Antibody Fv variants against a bacterial VOC domain-containing protein

The target is a bacterial VOC domain-containing protein: MVKTIQYRFHHIGIPTTVKREGERYSSTFKMYTSGGEESPYRIQYHRFEEDCPLHPLIKTKTHVAFQVDDLQAAIAGQEIILGPYEPFNGFKVAMIIDSDSPIELIETTLSEEEIWYKHHNNSVIYPEDGLT

The starting Fv, with its heavy (H:) and light (L:) chains each numbered sequentially: VH: EVQLVQSGAEVKKPGSSVKVSCKASGGSFRTSTISWVRQAPGQGLEWMGGIDILFGEINYAQKFQGRVTITADESTSTAYMELSSLRSEDTAVYYCARSQVADWEMEIWGQGTLVTVSS VL: NFMLTQPHSVSESPGKTVTISCTRSSGNIGNYYVYWYQQRPGSAPTTVIYRNDKRPSGVPDRFSGSIDSSSNSASLTISGLKTEDEADYYCQSSDYKRQEGVFGGGTKLTVL

A model of the two together, with the target as the first chain:
């Protein structure tokens, strides 16, 4: 029996080549991220270094992120181009391809306020937070 | 400068198991993906499986599902591949190779480990 | 699933240019990375091209990689051929649906 998966909008991620105010560097992915948490529209921007190891579609195309109740169900049979992984406790992420478009899928038990805090304490994407 | 050094050659009997080690030096082991590739005499390269250390994701080629086990020990920067129920067809050179996270391609190769399966 | 198809062998004279093809059977090759490996007889493979067209440190600039979306293929081009270039060459990409590495069948380059 196949359950219907509900997809709830979370954010948009837009590749950019322009340095943006307040961007934060990830040494893990060799990219900068800005925006998202203070915007009512939930738009994040990503600026990638030349040696960024991420999938070419992640580096070149806008992605839409959705929250789902069951990440494993949502990624079953899909082309998974990143993850699944847990950037921090209680927040699971994967990226897939749907018709040449990158889609981010998120399963989380965290509240909006707890998700907001993750941008300061993400040990997988920002390993230096655990050292300083 | 990243280097991968593998354990030495092994001679095994059919039905036994072999465990090959791959020690990484230089670079960040935690953000590595380690693949295992074998090459039978006179044959091409065959991907067996790999481990994405950071994500904790382990994947096996369907051909080897159930016979291969891949693990890693971050404290020693060492990956392992164990192949069980060995057959004479498993005689090959076994390579480990490293790439960056979320990538099953190879940037740096180990020197290879010859495993000979004979009765 | 997809396959990567390479010619079984190619040959060319020293000083000339050779191109080795790697054709992807399904999916748009432009959406994925292609790697190229050189394996001399008796030796471990080494990476000569990563992420389609980039050379690792120490690889001569006479090695180049390219992608042709119209034929859904990648190419390794070796100019100014030297006898030391005689080797087997493999292309590779990731299968993100199965989470596997996929090799081409290999191409034996003979330098006559």
């Amino acid at each position: 029996m196949v359950k219907t998966i509900q997809y709830r909008f979370h954010h948009i991620g837009i590749p950019t080549t322009v340095k943006r105010e307040g961007e934060r560097y990830s040494s893990t992915f060799k990219m900068y991220t800005s925006g998202g948490e203070e915007s009512p529209y939930r738009i994040q921007y990503h600026r990638f270094e030349e040696d960024c190891p991420l999938h070419p579609l992640i580096k070149t195309k806008t992605h839409v992120a959705f929250q789902v109740d069951d990440l494993q169900a949502a990624i079953a049979g899909q082309e998974i181009i990143l993850g699944p992984y847990e950037p921090f406790n209680g927040f699971k992420v994967a990226m897939i391809i749907d018709s040449d478009s990158p889609i981010e899928l998120i399963e989380t038990t965290l509240s909006e306020e707890e998700i907001w805090y993750k941008h300061h304490n993400n040990s997988v994407i920002y390993p230096e937070d655990g050292l300083t | 400068e990243v280097q991968l050094v593998q354990s030495g050659a092994e001679v095994k009997k059919p039905g036994s198991s072999v465990k090959v080690s791959c020690k990484a030096s230089g670079g960040s082991f935690r953000t590595s993906t380690i693949s295992w590739v074998r090459q039978a005499p006179g044959q091409g390269l065959e991907w067996m499986g790999g481990i994405d250390i950071l994500f904790g994701e382990i994947n096996y080629a369907q051909k080897f599902q159930g016979r291969v086990t891949i693990t890693a020990d971050e404290s020693t920067s060492t990956a392992y591949m164990e192949l069980s129920s060995l057959r004479s067809e498993d005689t090959a050179v076994y390579y480990c190779a490293r790439s960056q996270v979320a990538d099953w391609e190879m940037e740096i190769w180990g020197q290879g480990t010859l495993v000979t399966v004979s009765s | 699933n997809f396959m990567l198809t390479q010619p079984h062998s190619v040959s060319e004279s020293p000083g000339k240019t050779v191109t080795i093809s790697c054709t992807r059977s399904s999916g748009n090759i432009g959406n994925y990375y292609v790697y190229w490996y050189q394996q001399r007889p008796g030796s471990a493979p080494t990476t000569v091209i990563y992420r389609n067209d980039k050379r690792p440190s120490g690889v001569p600039d006479r090695f180049s990689g390219s992608i042709d979306s119209s034929s859904n293929s990648a190419s390794l081009t070796i100019s100014g051929l030297k006898t030391e270039d005689e080797a087997d060459y493999y292309c590779q990409s990731s299968d993100y649906k199965r989470q596997e590495g996929v090799f081409g069948g290999g191409t034996k380059l003979t330098v006559l």

All structures and binding effects described here are model predictions, not experimental findings.

1. The first round makes H:E57Q in the starting design, the initial reference. H:Glu57, in CDR-H2, rests against Pro84 of the target (target residues carry no prefix). The mutation is predicted to render the binder more potent, and the variant becomes the reference. H:Gln57 keeps the contact and adds a hydrogen bond to the Pro84 backbone, while L:Arg51 loses one to the Cys52 backbone. The amide probably helps because, unlike a carboxylate, it can donate a hydrogen bond to a backbone carbonyl.

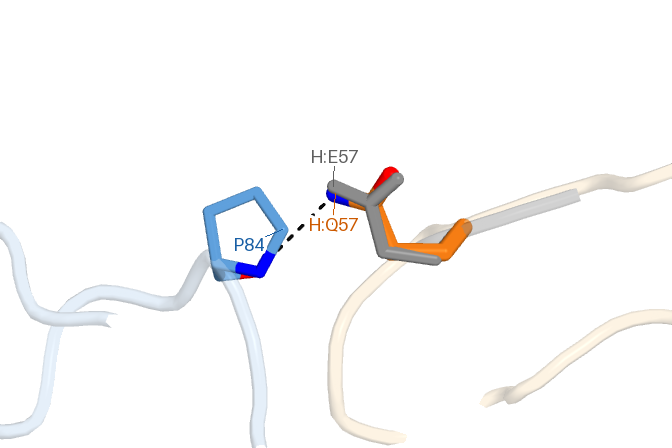
H:E57Q beside Pro84, with the old side chain in gray, the new one in orange and the target in blue. Each close-up shows one of several predicted models, with close polar atoms joined by dashes; the text follows the consensus of the predictions, so the two can differ.

2. The next mutation is L:R51K, in CDR-L2. L:Arg51 forms a salt bridge with Asp51, hydrogen-bonds to its backbone and lies against Pro53. Grafting L:R51K onto the reference loosens its predicted grip, so arginine stays. The lysine trades these contacts for a hydrogen bond to the Cys52 backbone and sits near the like charge of Lys59; L:Tyr33 also loses its bond to the Leu54 backbone. Positive charge alone seems insufficient where the broad guanidinium group engages several partners at once.

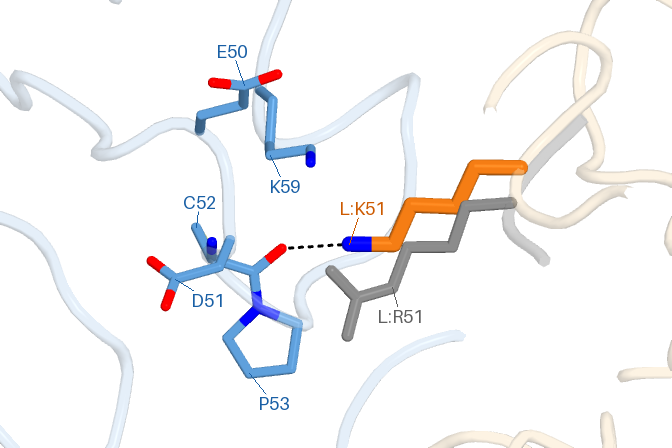
L:R51K with target residues Glu50, Asp51, Cys52, Pro53 and Lys59.

3. This round combines H:I53P+L:S94F. Neither H:Ile53 in CDR-H2 nor L:Ser94 in CDR-L3 has a lasting contact with the target. In the modelled complex the pair is affinity-enhancing, and both mutations enter the reference. The new residues make no lasting contact either. Elsewhere, L:Tyr32 settles against His55, H:Gln57 loses its hydrogen bond to Pro84, and L:Arg51 leaves Pro53. The contacts do not explain the gain. An effect on loop shape is possible, but neither mutation can be credited separately.

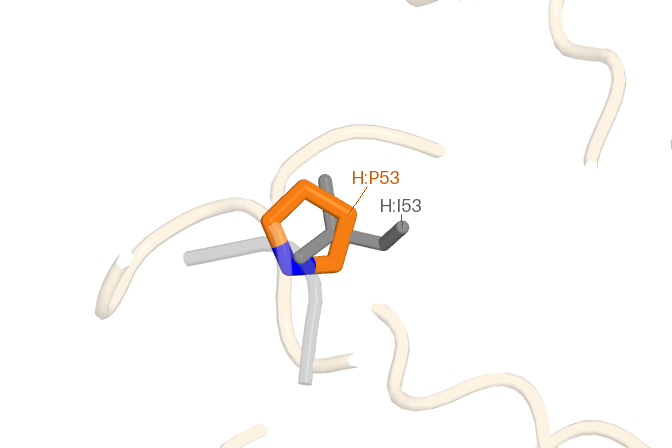
H:I53P, with no target residue near enough to be drawn.

4. H:V101T alters a CDR-H3 valine that sits against Thr28 and Phe29. With this mutation, binding is expected to be compromised, and valine is retained. Threonine only grazes Thr28 and Pro53. The light chain also loses the L:Tyr32 contact with His55, the L:Tyr33 bond to Leu54 and the L:Arg51 salt bridge. Since valine and threonine are nearly the same shape, the likely cause is a hydroxyl placed where the Phe29 ring favors a methyl group.

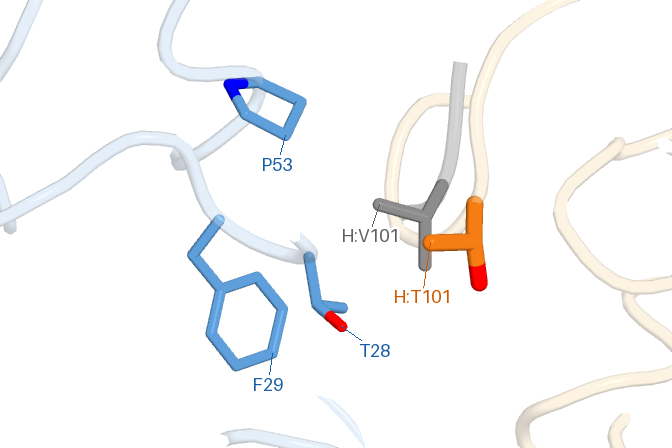
H:V101T with target residues Thr28, Phe29 and Pro53.

5. H:Q100L+L:K97I changes both CDR3 loops. H:Gln100 hydrogen-bonds to Lys30 and Asp51 and leans on Pro53, while L:Lys97 only brushes Gly77, Gln78 and Glu79. The pair is predicted to render the binder far less potent and is set aside. H:Leu100 keeps only the Pro53 contact, L:Ile97 lies against Glu79, and L:Arg51 returns to Pro53. Both mutations put hydrocarbon beside charged target groups, which may be costly, but this round cannot apportion the loss.

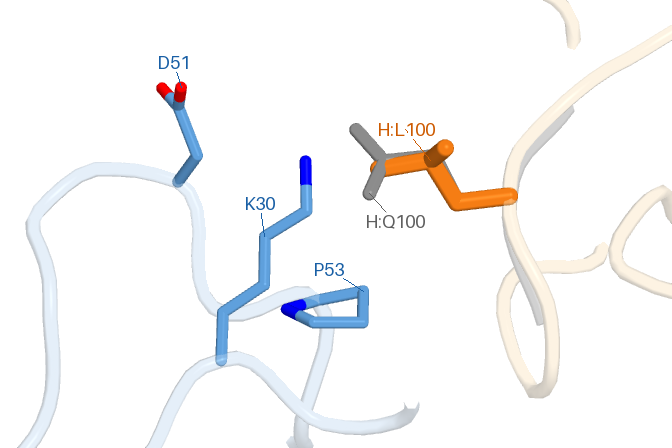
H:Q100L with target residues Lys30, Asp51 and Pro53.

6. H:F55V replaces a CDR-H2 phenylalanine nestled among Phe29, Leu82, Gly83 and Tyr85. Placed on the reference, it greatly loosens the computed grip and is not kept. Valine reaches only Tyr85, although L:Arg51 regains Pro53. The short side chain probably leaves most of this largely hydrophobic patch uncovered.

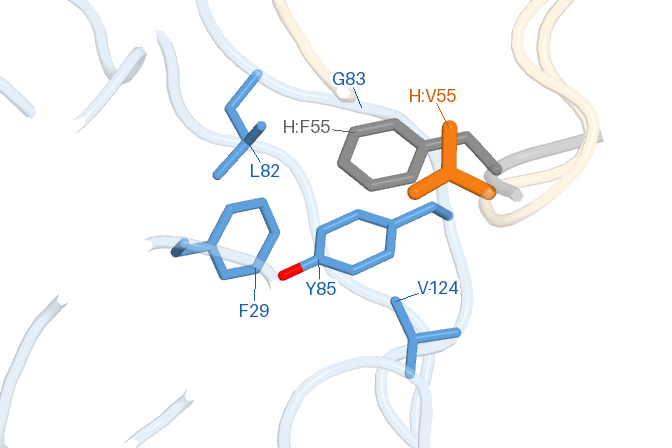
H:F55V with target residues Phe29, Leu82, Gly83, Tyr85 and Val124.

7. H:F55Y adds a hydroxyl to the same ring, which touches Phe29, Leu82, Gly83 and Tyr85. The change is predicted to be affinity-reducing, so phenylalanine remains. Tyrosine holds Leu82 and Gly83 but loses both aromatic partners. In the light chain, L:Tyr33 gains contact with Leu54 and L:Arg51 with Pro53, while L:Tyr32 leaves His55. The hydroxyl plausibly displaces the ring, and together with the valine result this suggests a site that needs both bulk and a nonpolar tip.

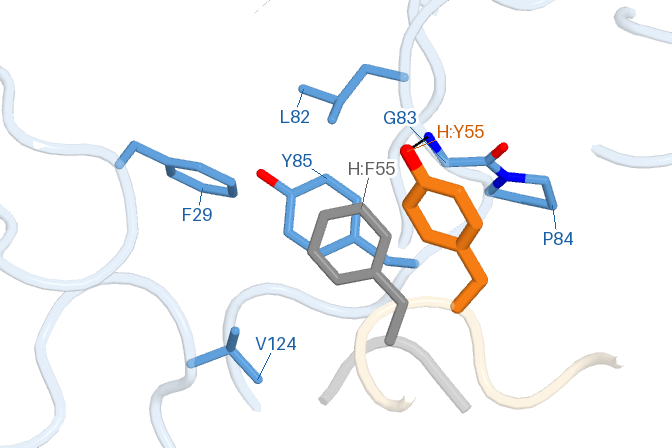
H:F55Y with target residues Phe29, Leu82, Gly83, Pro84 and Tyr85.

8. H:Q100L is now made alone, removing the glutamine that bonds to Lys30 and Asp51 and touches Pro53. Binding would be expected to suffer, and the reference stands. Leucine keeps Pro53 but forms neither hydrogen bond; a wholly nonpolar side chain probably suits these charged neighbors poorly. The loss is smaller than in round 5, implying that L:K97I adds a penalty, at least alongside H:Q100L.

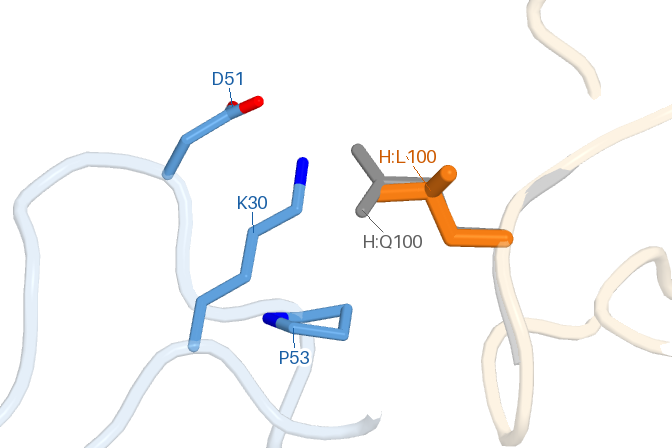
The single mutation H:Q100L with target residues Lys30, Asp51 and Pro53.

9. L:Y96T changes a CDR-L3 tyrosine that lies across His55, Glu79, Ile80 and Ile81 and shares a backbone-to-backbone hydrogen bond with Ile80. The mutation renders the binder less potent in the prediction and is dropped. Threonine touches Glu79 and Ile81 and hydrogen-bonds to Glu79, and L:Arg51 regains Pro53. However, position 96 loses His55 and Ile80, including the backbone bond. A short side chain branched at the beta carbon may fit poorly against this target strand.

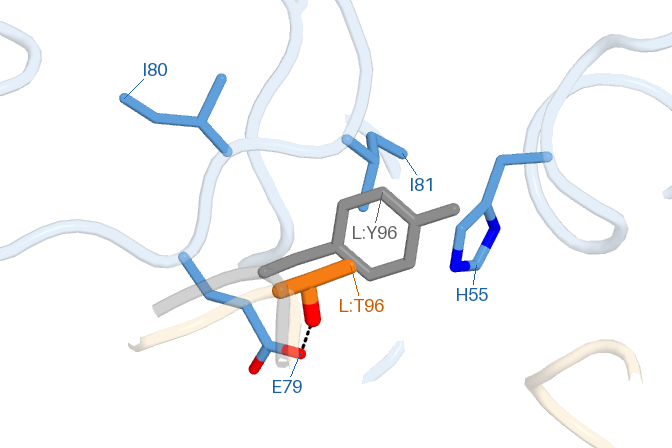
L:Y96T with target residues His55, Glu79, Ile80 and Ile81.

10. L:Y96I replaces the same tyrosine, which spans His55 and the strand from Glu79 to Ile81. Grafting it onto the reference is predicted to weaken the grip severely, so tyrosine stays. The complex cannot be modelled reliably, leaving no new contacts to interpret. Isoleucine shares threonine's beta branch, a possible common cause, and hydrophobicity alone is apparently not enough.

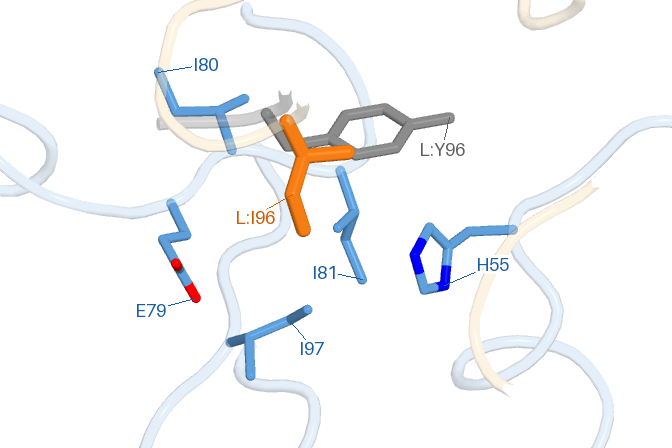
L:Y96I with target residues His55, Glu79, Ile80, Ile81 and Ile97.

11. H:E105G removes a CDR-H3 side chain that has no persistent contact with the target. The variant is computed to be affinity-enhancing and becomes the reference. Glycine makes no such contact either, but L:Tyr33 now rests against Leu54 and L:Arg51 against Pro53. The effect appears indirect: removing a charge or freeing the backbone may let the light chain sit closer to this target loop.

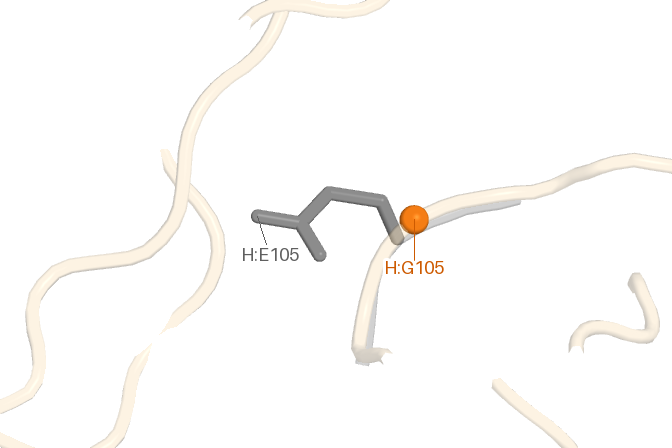
H:E105G, with no target residue near enough to be drawn.

12. H:Q100R returns to the glutamine that links Lys30 and Asp51 beside Pro53. With this mutation, predicted binding is essentially untouched, and glutamine is kept. Arginine hydrogen-bonds to the Thr28 backbone and lies along Lys30 and Pro53, while L:Lys97 loses contact with Glu79. The new interactions may offset the lost ones and the repulsion from Lys30.

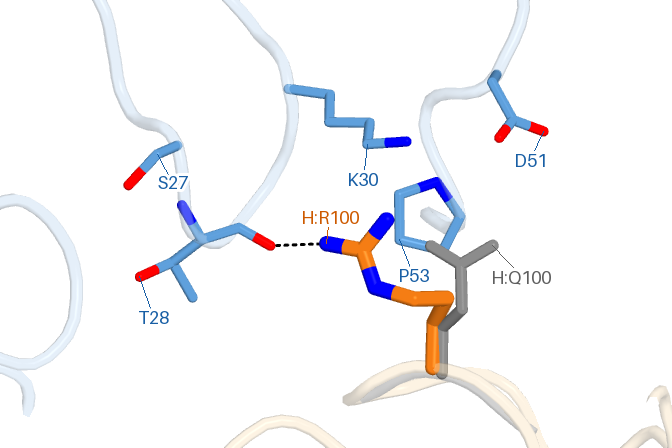
H:Q100R with target residues Ser27, Thr28, Lys30, Asp51 and Pro53.

13. H:D103T alters a CDR-H3 aspartate that only skims Pro53. It is predicted to render the binder neither more nor less potent and is not carried forward. Threonine sits more fully against Pro53, but H:Gln100 loses its hydrogen bond to Lys30. The two changes may cancel, or each may matter little.

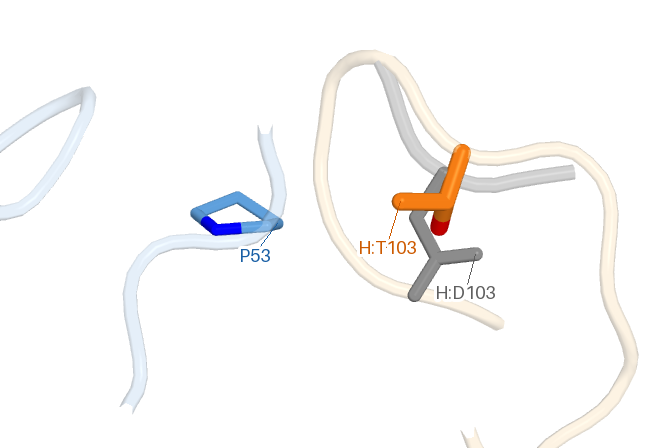
H:D103T with target residue Pro53.

14. L:Y96L revisits the tyrosine that covers His55, Glu79, Ile80 and Ile81. Adding it to the reference leaves the modelled grip about the same, and tyrosine is retained. Leucine keeps His55, Glu79, Ile81 and the backbone bond to Ile80. Nearby, L:Asn31 loses contact with Leu57, and L:Tyr32 and L:Lys97 lose their interactions with Glu79. Leucine branches one carbon farther out than its isomer isoleucine, which supports the idea that shape near the backbone matters here.

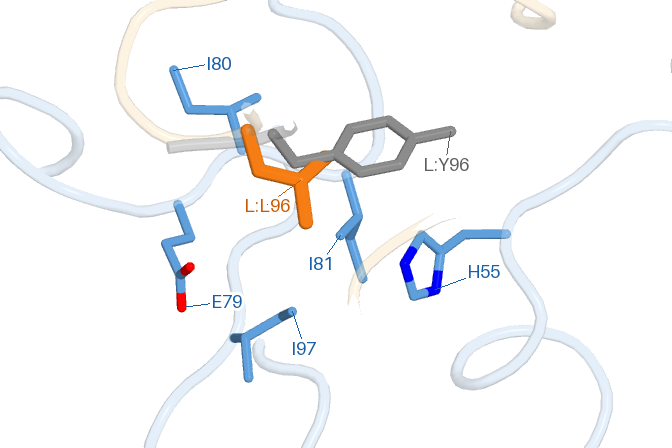
L:Y96L with target residues His55, Glu79, Ile80, Ile81 and Ile97.

15. H:Q100N shortens the glutamine that reaches Lys30, Asp51 and Pro53. In the predicted complex the change is affinity-neutral, and the reference stands. Asparagine touches Pro53 but makes neither hydrogen bond. Leucine has the same contacts yet fares worse, albeit on an earlier reference, so polarity seems to matter more than those particular bonds.

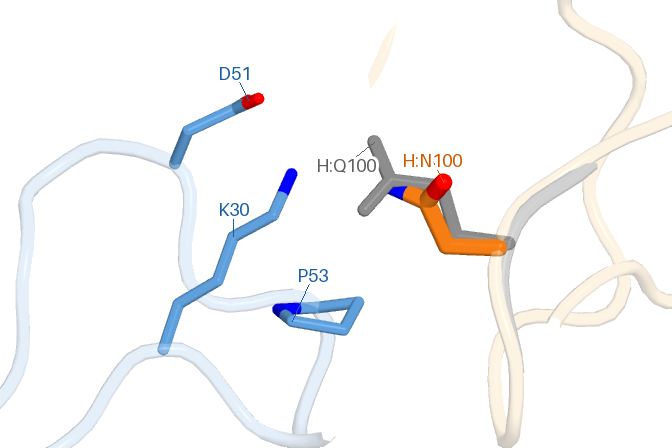
H:Q100N with target residues Lys30, Asp51 and Pro53.

16. L:Y32D replaces a CDR-L1 tyrosine that leans on His55 and hydrogen-bonds to Glu79. Binding would be expected to stay much as it is, and the mutation is not adopted. Aspartate hydrogen-bonds to His55 but lies near the like charge of Glu79, while L:Tyr33 takes up contact with His55. These new interactions with the histidine may compensate for the missing ring and the repulsion.

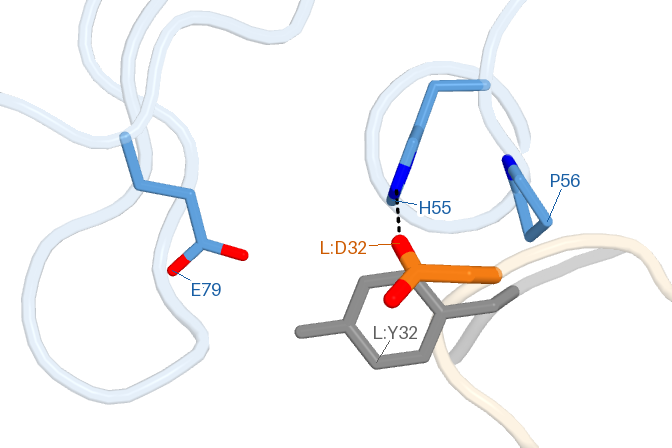
L:Y32D with target residues His55, Pro56 and Glu79.

17. L:Y96F removes the hydroxyl from the tyrosine lying over His55, Glu79, Ile80 and Ile81. The mutation leaves the binder's predicted potency about level, so the reference is unchanged. Phenylalanine preserves these contacts and the backbone bond to Ile80, suggesting that the hydroxyl contributes little.

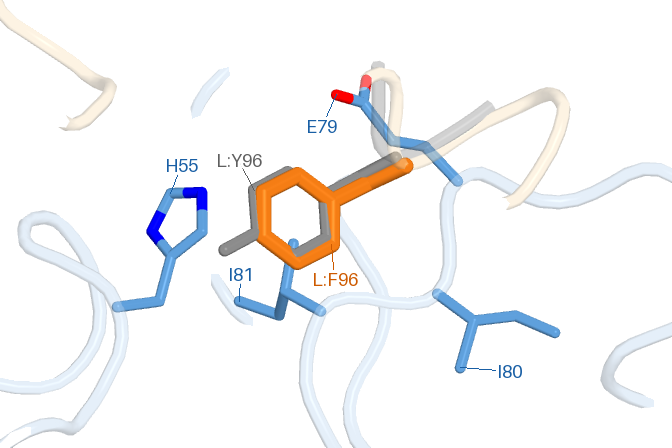
L:Y96F with target residues His55, Glu79, Ile80 and Ile81.

The best design of the series carries H:I53P+H:E57Q+H:E105G+L:S94F. It is predicted to bind far better than the starting design, and its interface is modelled with confidence.

Its sequence is: VH: EVQLVQSGAEVKKPGSSVKVSCKASGGSFRTSTISWVRQAPGQGLEWMGGIDPLFGQINYAQKFQGRVTITADESTSTAYMELSSLRSEDTAVYYCARSQVADWGMEIWGQGTLVTVSS VL: NFMLTQPHSVSESPGKTVTISCTRSSGNIGNYYVYWYQQRPGSAPTTVIYRNDKRPSGVPDRFSGSIDSSSNSASLTISGLKTEDEADYYCQSFDYKRQEGVFGGGTKLTVL

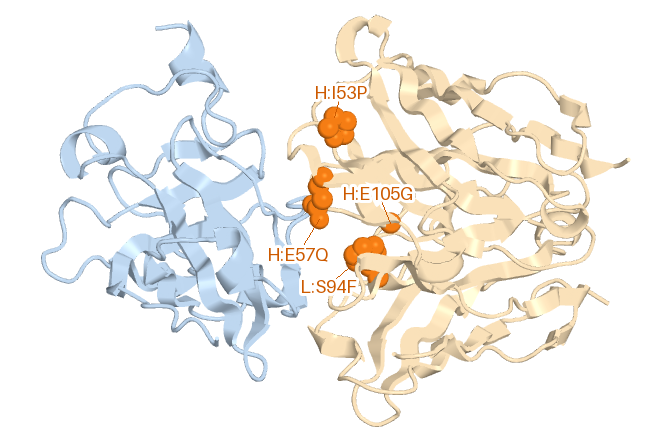
The whole final complex, with the target in pale blue, the binder in pale orange and the side chains that differ from the start as orange spheres.

In the heavy chain, the predictions favor nonpolar cover for the region around Phe29. That means phenylalanine at H:55, which also spans Leu82, Gly83 and Tyr85, and valine at H:101. Position H:100, beside Lys30 and Asp51, accepts polar side chains of different lengths. At H:57, glutamine is preferred to glutamate, and in the final model it hydrogen-bonds to the Gly83 backbone.

In the light chain, they favor arginine at L:51 to pair with Asp51, and tyrosine, phenylalanine or leucine at L:96, each of which reaches His55 and keeps the backbone bond to Ile80. L:Asn31 and L:Tyr33 hold the stretch from Leu54 to Lys59, although neither is varied here, while L:32 and H:103 each tolerate the substitution tried. Away from direct contact, glycine at H:105 and the pair H:Pro53 and L:Phe94 are favored, possibly for their effect on loop shape.

The predictions argue against a small side chain at H:55, a hydroxyl at H:55 or H:101, lysine at L:51, beta branching at L:96, and leucine at H:100, especially together with isoleucine at L:97.